# Nanobody variants against a DUF1902 domain-containing protein

The target is a DUF1902 domain-containing protein from Pseudomonadota.

Target sequence: MTDLKAFQLEVTYRTEGGHQIFFVAAETGDAAIAALRGHLSLLPESVFKLQRRLSDTEIDLHQIGPGTIFQYL

Starting nanobody, numbered sequentially along the chain: EVQLVESGGGLVQPGGSLRLSCAASGFTFSRHAIGWFRQAPGQEREFVALILVSGGLTDYSDSARGRFTISRDNAKNTVYLQMNSLKPEDTGVYFCAANRNIITRDESYYKYWGQGTQVTVSS

This is the structural model for those sequences.
């Protein structure tokens, strides 16, 4: 049985002053950061913060599947 | 009643430029990411570019990076793909597609699709 895990990440952009929240499916928090960083290659220097692991209920609510990176609005 | 309608395709010489448009209706444009995919004859459809709803966040395939620019105009419910320095390898049908605001190159996560616009890069 697949044991899907997902994490809430905050990304802060040094030069633009904003931040974004992402829900990222990954085996660990470090893997979640790596996956998100690989997709945000055009951003200036950014700070990635692991905030928490999502519950199974939240994973279902947001339809998080394998490989999913969701920008929370 | 959901529609995504691509336009702006055509015939262009190598090194030329084209701007594709993707006009959306029938769904909440401001809650969806928009991607571009392309398909050459006899090949699998491949990811080109993606723009998320917020923050100007984009993703590009390796072949598009540095040459193509995706942008969105929420007031017009339209996404654009500016294609510069076009090569014969860029020839194909270009499709826009919508997903629920995830970063993904996997077409199975895109639920709404346009019919495509032909881009031909030839001498």
């Amino acid at each position: 049985m697949t044991d899907l895990k997902a994490f809430q990440l905050e990304v802060t952009y040094r030069t633009e002053g904003g931040h974004q929240i992402f829900f990222v499916a990954a085996e660990t928090g470090d893997a979640a950061i790596a996956a998100l960083r690989g997709h945000l290659s055009l951003l200036p220097e950014s700070v990635f913060k692991l905030q928490r692991r999502l519950s199974d209920t939240e994973i279902d609510l947001h339809q998080i599947g394998p490989g999913t990176i969701f920008q929370y609005l | 009643e959901v529609q995504l309608v691509e336009s702006g395709g055509g015939l262009v010489q190598p090194g030329g430029s084209l701007r594709l448009s993707c006009a959306a209706s029938g769904f909440t444009f401001s809650r969806h990411a928009i991607g571009w995919f392309r398909q050459a004859p006899g090949q699998e459809r491949e990811f080109v570019a993606l723009i998320l709803v917020s923050g100007g966040l984009t993703d590009y395939s390796d072949s598009a990076r540095g040459r193509f620019t995706i942008s969105r105009d929420n007031a017009k419910n339209t996404v654009y793909l500016q294609m510069n320095s076009l090569k014969p390898e860029d020839t194909g049908v270009y499709f826009c597609a919508a997903n629920r605001n995830i970063i993904t190159r996997d077409e199975s996560y895109y639920k709404y699709w346009g019919q495509g616009t032909q881009v031909t890069v030839s001498s």

Every structure and outcome here is a computed prediction, with no laboratory measurement behind it.

## Variant 1: S54L, R100G and Y109T

With S54L in CDR2 and R100G and Y109T in CDR3, the nanobody is more likely to bind than the starting design, by the model. Binder position 54 keeps its backbone hydrogen bond to target Q71, and the leucine adds packing against target Q71 and L73.

Binder R100 gives up hydrogen bonds to target H62 and Q63, leaving a glycine that only grazes target F70. Position 109 loses its bond to the backbone of target P66. The new nonpolar packing may outweigh these losses, though no replacement is tested alone. All three carry forward, and this design becomes the current lead.

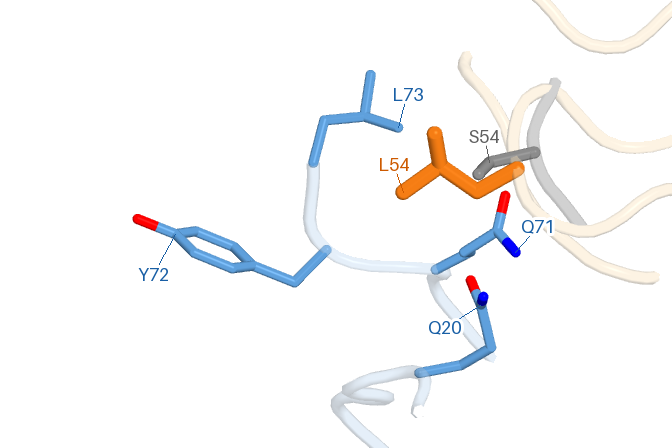
S54L beside target Q20, Q71, Y72 and L73, with the old side chain in gray, the new one in orange and target residues in blue. Here and below, any dashes link polar atoms that lie close in one sampled model; the text counts only contacts that most of the models share.

## Variant 2: R31F, V53F and N101Y

The aromatic replacements R31F, V53F and N101Y are together predicted to be severely damaging. In the current lead, binder R31 (CDR1) and V53 (CDR2) rest against target L73, while N101 (CDR3) hydrogen bonds to both the backbone and side chain of target Q71. The variant cannot be placed reliably, so its contacts are unknown. Three rings may overcrowd this end of the target chain.

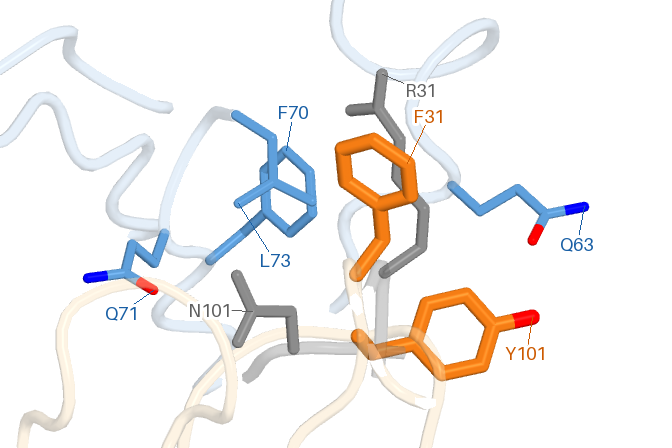
N101Y and R31F, overlaid on the current lead's pose, near target Q63, F70, Q71 and L73.

## Variant 3: L52F, V53E and G55A

Changing CDR2 with L52F, V53E and G55A gives a variant that scores far below the current lead. Binder L52 normally lies against target Q71, V53 meets target L73, and G55 brushes target Q20. No dependable arrangement emerges after the change. A charge beside the target's leucine could be costly, as could extra bulk at 52 or lost flexibility at 55.

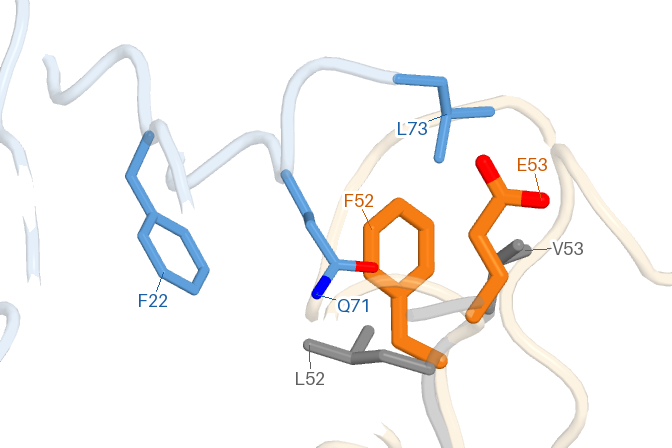
L52F and V53E, superimposed on the current lead's pose, with target F22, Q71 and L73.

## Variant 4: L54F and N101S

The nanobody carrying L54F and N101S is expected to be a much weaker binder. Both original residues engage target Q71, and the model finds no convincing fit without them. Serine is probably too short to reproduce the asparagine's side-chain bonding, while a rigid ring may not suit the leucine's place against target Q71 and L73.

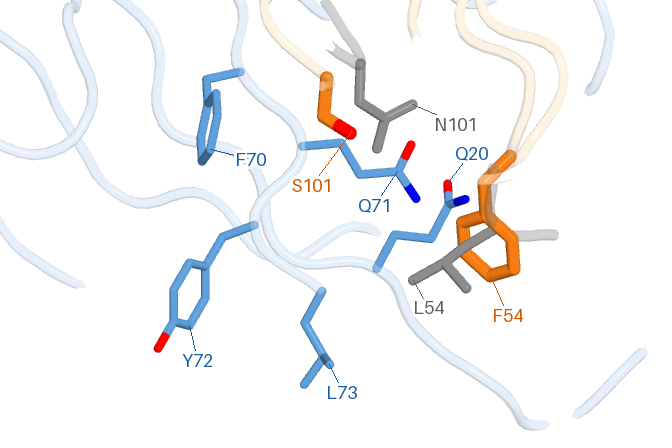
L54F and N101S alongside target Q20, F70, Q71, Y72 and L73.

## Variant 5: R31W and N101H

Pairing R31W with N101H makes the design far less likely to bind, by the model. The affected contacts are binder R31 with target L73 and binder N101 with target Q71, and what replaces them is unresolved. Histidine can form hydrogen bonds, but its geometry differs from an amide's, so polarity alone may not suffice. The bulky tryptophan could equally be responsible.

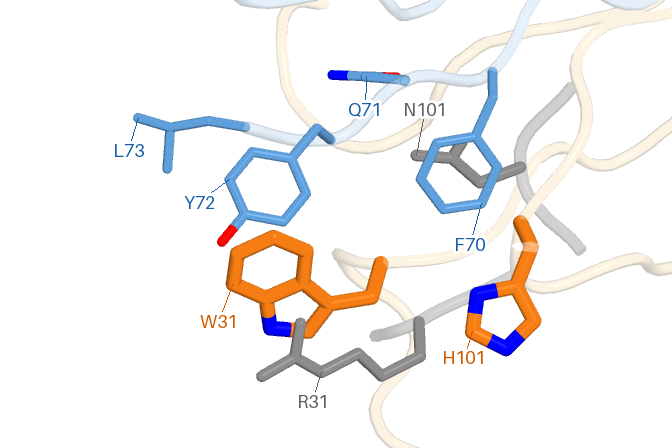
N101H and R31W next to target F70, Q71, Y72 and L73.

## Variant 6: S30L and N101L

With S30L and N101L, the variant scores far below the current lead. Binder S30 only skims target L73, whereas N101 is closely bonded to target Q71. Leucine is close to asparagine in size but has no side-chain donor or acceptor, which makes position 101 the likelier cause. The variant's placement is too uncertain to confirm this.

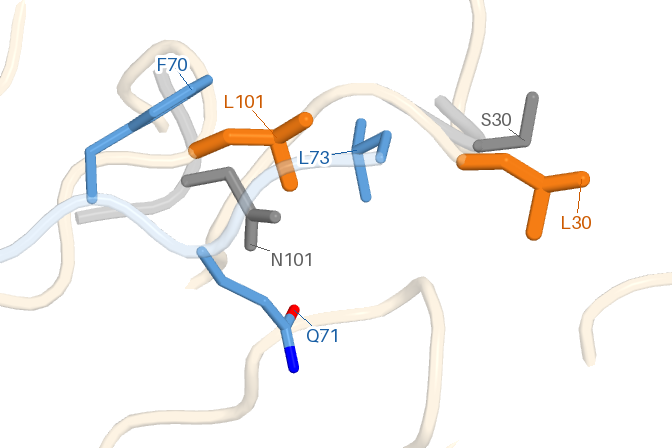
N101L and S30L, laid over the current lead's pose, with target F70, Q71 and L73.

## Variant 7: V53M, N101I and I102M

The combination of V53M, N101I and I102M is predicted to be highly damaging. In the current lead, binder I102 sits against I69 and F70 of a target strand, and V53 and N101 both bond to Q71 further along it. The variant yields no trustworthy contacts. Isoleucine removes the amide at 101, and the long, flexible methionines may fit less neatly than the branched residues they replace.

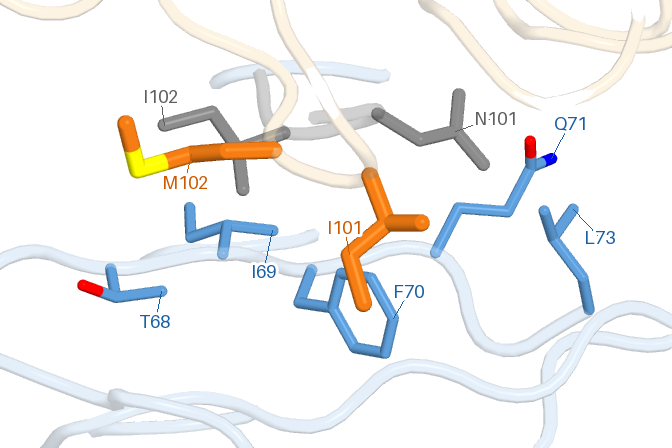
N101I and I102M, mapped onto the current lead's pose, near target I69, F70, Q71 and L73.

## Variant 8: R31I and I102L

R31I and I102L together are expected to give a much weaker binder. The original residues touch target L73 and target I69 and F70, respectively, and the new complex is poorly defined. Leucine keeps isoleucine's size but lacks its branch at the beta carbon, a feature that favors extended backbones. That may matter beside a target strand, although the shorter side chain at 31 could also explain the drop.

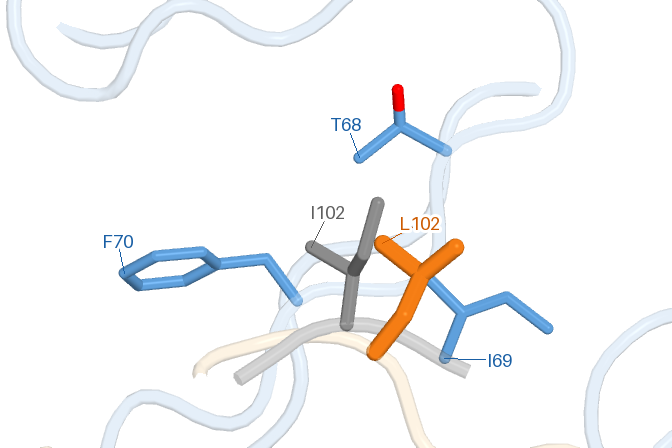
I102L with target T68, I69 and F70.

## Variant 9: L52Q and L54F

By the model, the variant with L52Q and L54F is much less likely to bind. Both binder leucines press against target Q71 in the current lead, and L54 also reaches target L73. With one made polar and the other aromatic, no clear binding mode remains. L54F also appears in variant 4, which casts suspicion on the ring without isolating it.

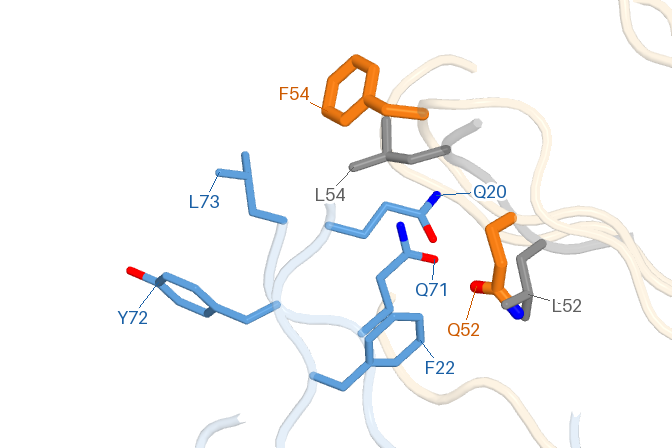
L54F and L52Q among target Q20, F22, Q71, Y72 and L73.

## Variant 10: L54Y, G100F and N101L

Introducing L54Y, G100F and N101L produces a design that scores far below the current lead. It enlarges the binder residue touching target Q71 and L73, adds a ring where glycine just reaches target F70, and removes the amide facing target Q71. Crowding and lost hydrogen bonds are both plausible, but there is no reliable structure to distinguish them.

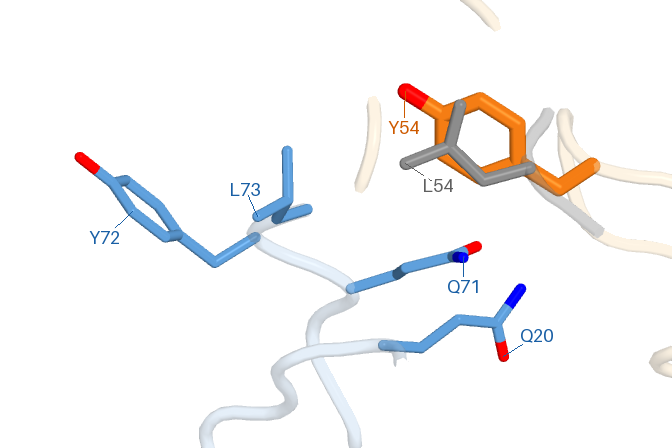
L54Y near target Q20, Q71, Y72 and L73.

## Variant 11: L54T, D59H and N101S

L54T, D59H and N101S are jointly predicted to be very damaging. Threonine probably covers less of target Q71 and L73 than binder L54 does, and serine again shortens the side chain at 101. Binder D59 makes only glancing contact with target H39. Because the variant's position on the target is in doubt, the histidine's role cannot be judged.

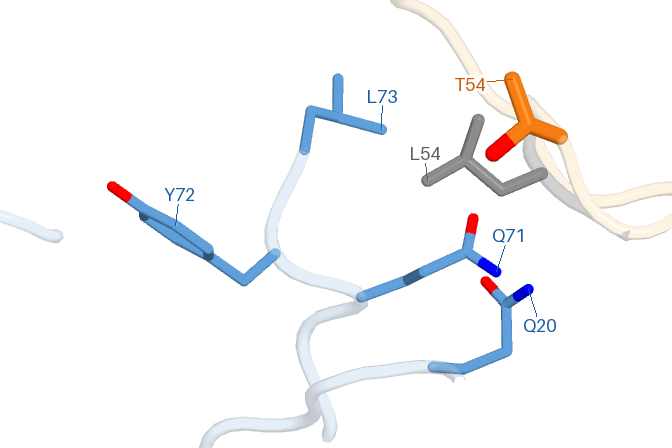
L54T, overlaid on the current lead's pose, beside target Q20, Q71, Y72 and L73.

## Variant 12: L57E and I103F

A far weaker binder is expected from L57E combined with I103F. In the current lead, binder L57 leans on target F22. Binder I103 nestles against target H39, L40 and I69 and pairs its backbone with that of I69. The variant has no credible docking geometry, perhaps because this largely nonpolar patch suits neither a carboxylate at 57 nor a larger ring at 103.

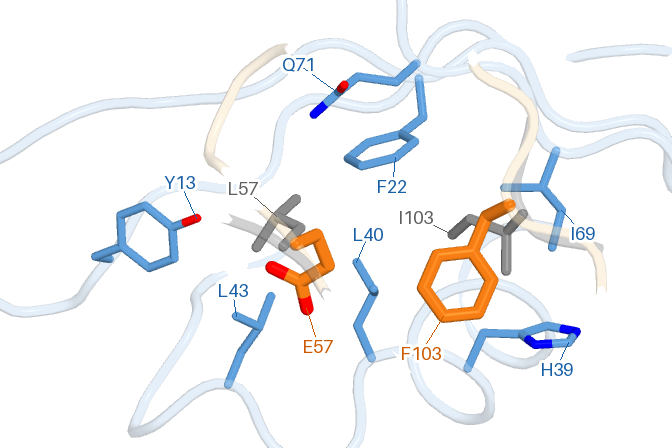
I103F and L57E, superimposed on the current lead's pose, with target Y13, F22, H39, L40 and I69.

## Variant 13: R31M and I103V

The variant bearing R31M and I103V scores far below the current lead. Valine offers one carbon fewer to target H39, L40 and I69, while methionine removes the charge from the binder residue beside target L73. The resulting contacts are uncertain. Read with variant 12, this suggests that position 103 needs a close fit, though every variant that replaces R31 also falls sharply.

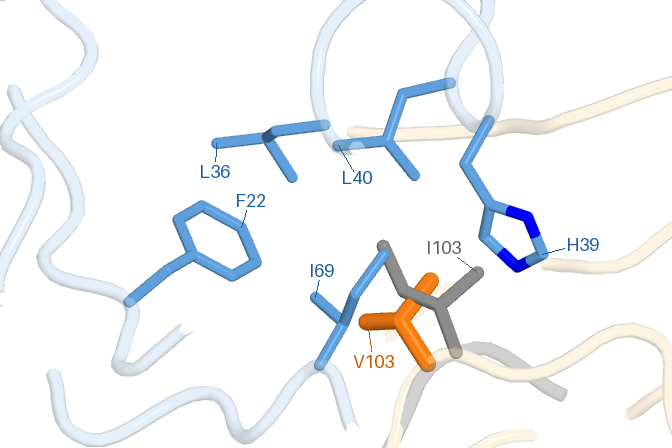
I103V amid target F22, L36, H39, L40 and I69.

## Variant 14: G100K and N101T

The adjacent replacements G100K and N101T leave the nanobody far less likely to bind, by the model. Binder G100 hardly meets target F70, but its flexibility may help N101 align with target Q71. The variant settles into no definite orientation. Since the starting design docks with a long, positive arginine at 100, losing the asparagine seems the stronger explanation.

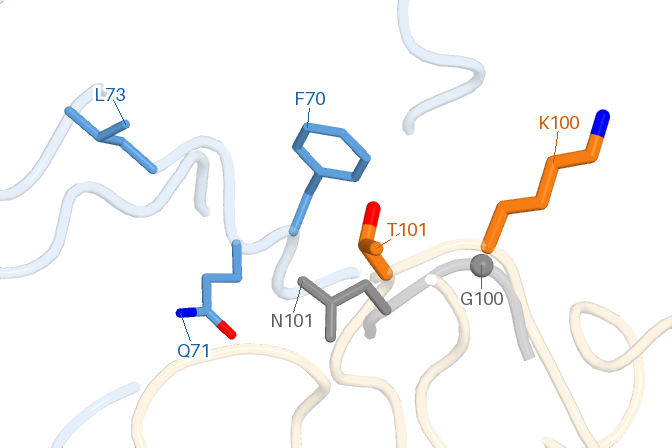
N101T and G100K by target F70, Q71 and L73.

## Variant 15: L52I and L57F

Combining L52I with L57F is predicted to be strongly damaging. Binder L52 contacts target Q71 and binder L57 contacts target F22 in the current lead, but neither contact can be confirmed in the variant. Both new residues are hydrophobic, so at least one of these positions appears to depend on leucine's shape as well as its nonpolar character.

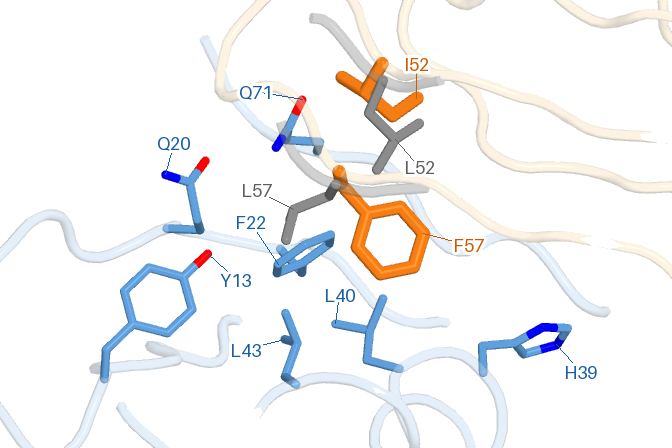
L57F and L52I, laid over the current lead's pose, near target Y13, Q20, F22, L40 and Q71.

## Variant 16: G55K and T109Y

With G55K and T109Y, the design is expected to be a much weaker binder. Binder G55 lightly brushes target Q20, and T109 has no lasting target contact. Tyrosine at 109 bonds to the backbone of target P66 in the starting design, but this prediction is too unsure to show whether that bond returns. Lysine may disturb a CDR2 turn that needs glycine; the contacts alone do not explain the loss.

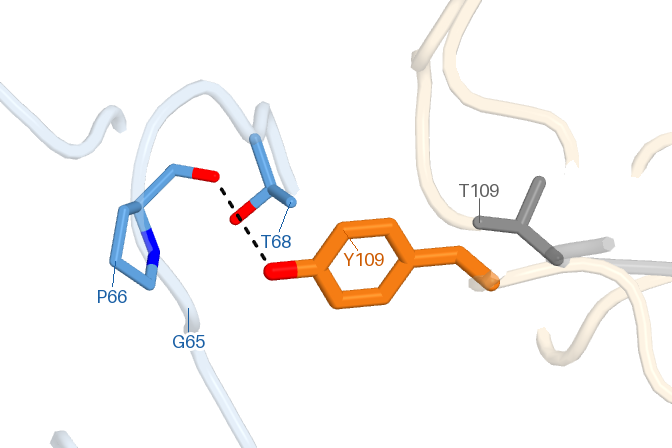
T109Y with target G65, P66 and T68.

## Variant 17: D59N and I102T

The pair D59N and I102T is predicted to be advantageous over the current lead. Where binder D59 scarcely reaches target H39, N59 forms a hydrogen bond to its backbone, plausibly because an amide can donate one and a charged carboxylate cannot.

Binder T102 retains the packing against target I69 and F70. Unlike the methionine and leucine tried there, threonine keeps the beta branch, which may preserve the local backbone shape. Elsewhere, binder L52 gains contact with target F22, and binder L57 with target Y13. Neither replacement can take sole credit, and both carry forward.

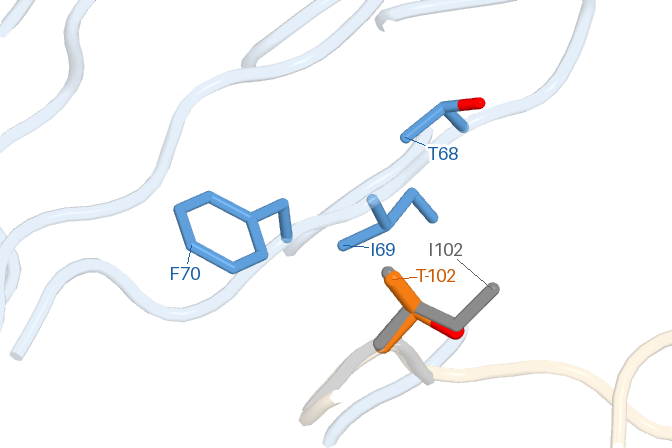
I102T alongside target T68, I69 and F70.

## S54L, D59N, R100G, I102T and Y109T together

Variant 17, which includes the replacements from variant 1, is the best design overall. It scores far above the starting nanobody, and its interface is predicted with moderate confidence.

Final sequence: EVQLVESGGGLVQPGGSLRLSCAASGFTFSRHAIGWFRQAPGQEREFVALILVLGGLTNYSDSARGRFTISRDNAKNTVYLQMNSLKPEDTGVYFCAANGNTITRDESTYKYWGQGTQVTVSS

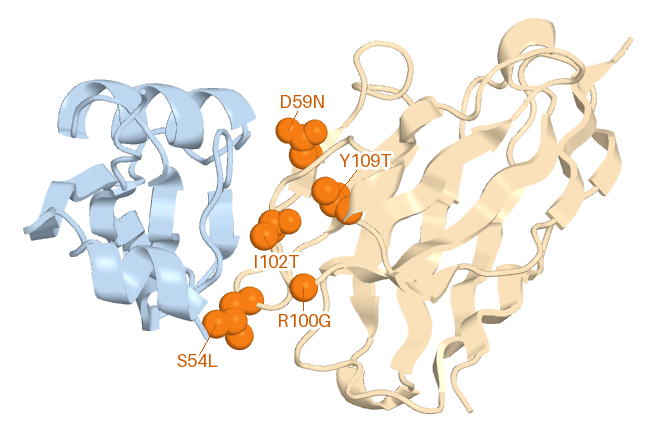
The whole final complex, with the target in pale blue, the binder in pale orange and the side chains that differ from the start as orange spheres.

## What the predictions favor against this target

The predictions favor a binder whose CDR3 pairs with the target strand from I69 to Q71 while CDR2 meets Q71, L73 and F22. Because replacements always come in groups, the preference at each position is an inference.

In the binder's CDR3, the favored residues are asparagine at 101 for hydrogen bonds to target Q71, a beta-branched threonine or isoleucine at 102 against target I69 and F70, and isoleucine at 103 against target H39, L40 and I69. Glycine at 100 and threonine at 109 are accommodated despite the hydrogen bonds they give up.

In CDR2, the model prefers leucine at 52 against target F22 and Q71, at 54 against target Q71 and L73, and at 57 against target Y13, Q20, F22 and L40. Binder V53 and CDR1's R31 also cover target L73, binder N59 bonds to the backbone of target H39, and position 55 stays glycine.

The changes to avoid are replacing binder N101, putting aromatic rings at the aliphatic contact positions, adding negative charge at 53 or 57, and enlarging 55. Even conservative replacements such as L52I, I102L and I103V occur in variants predicted to bind far more weakly, so side-chain shape appears to matter alongside hydrophobicity.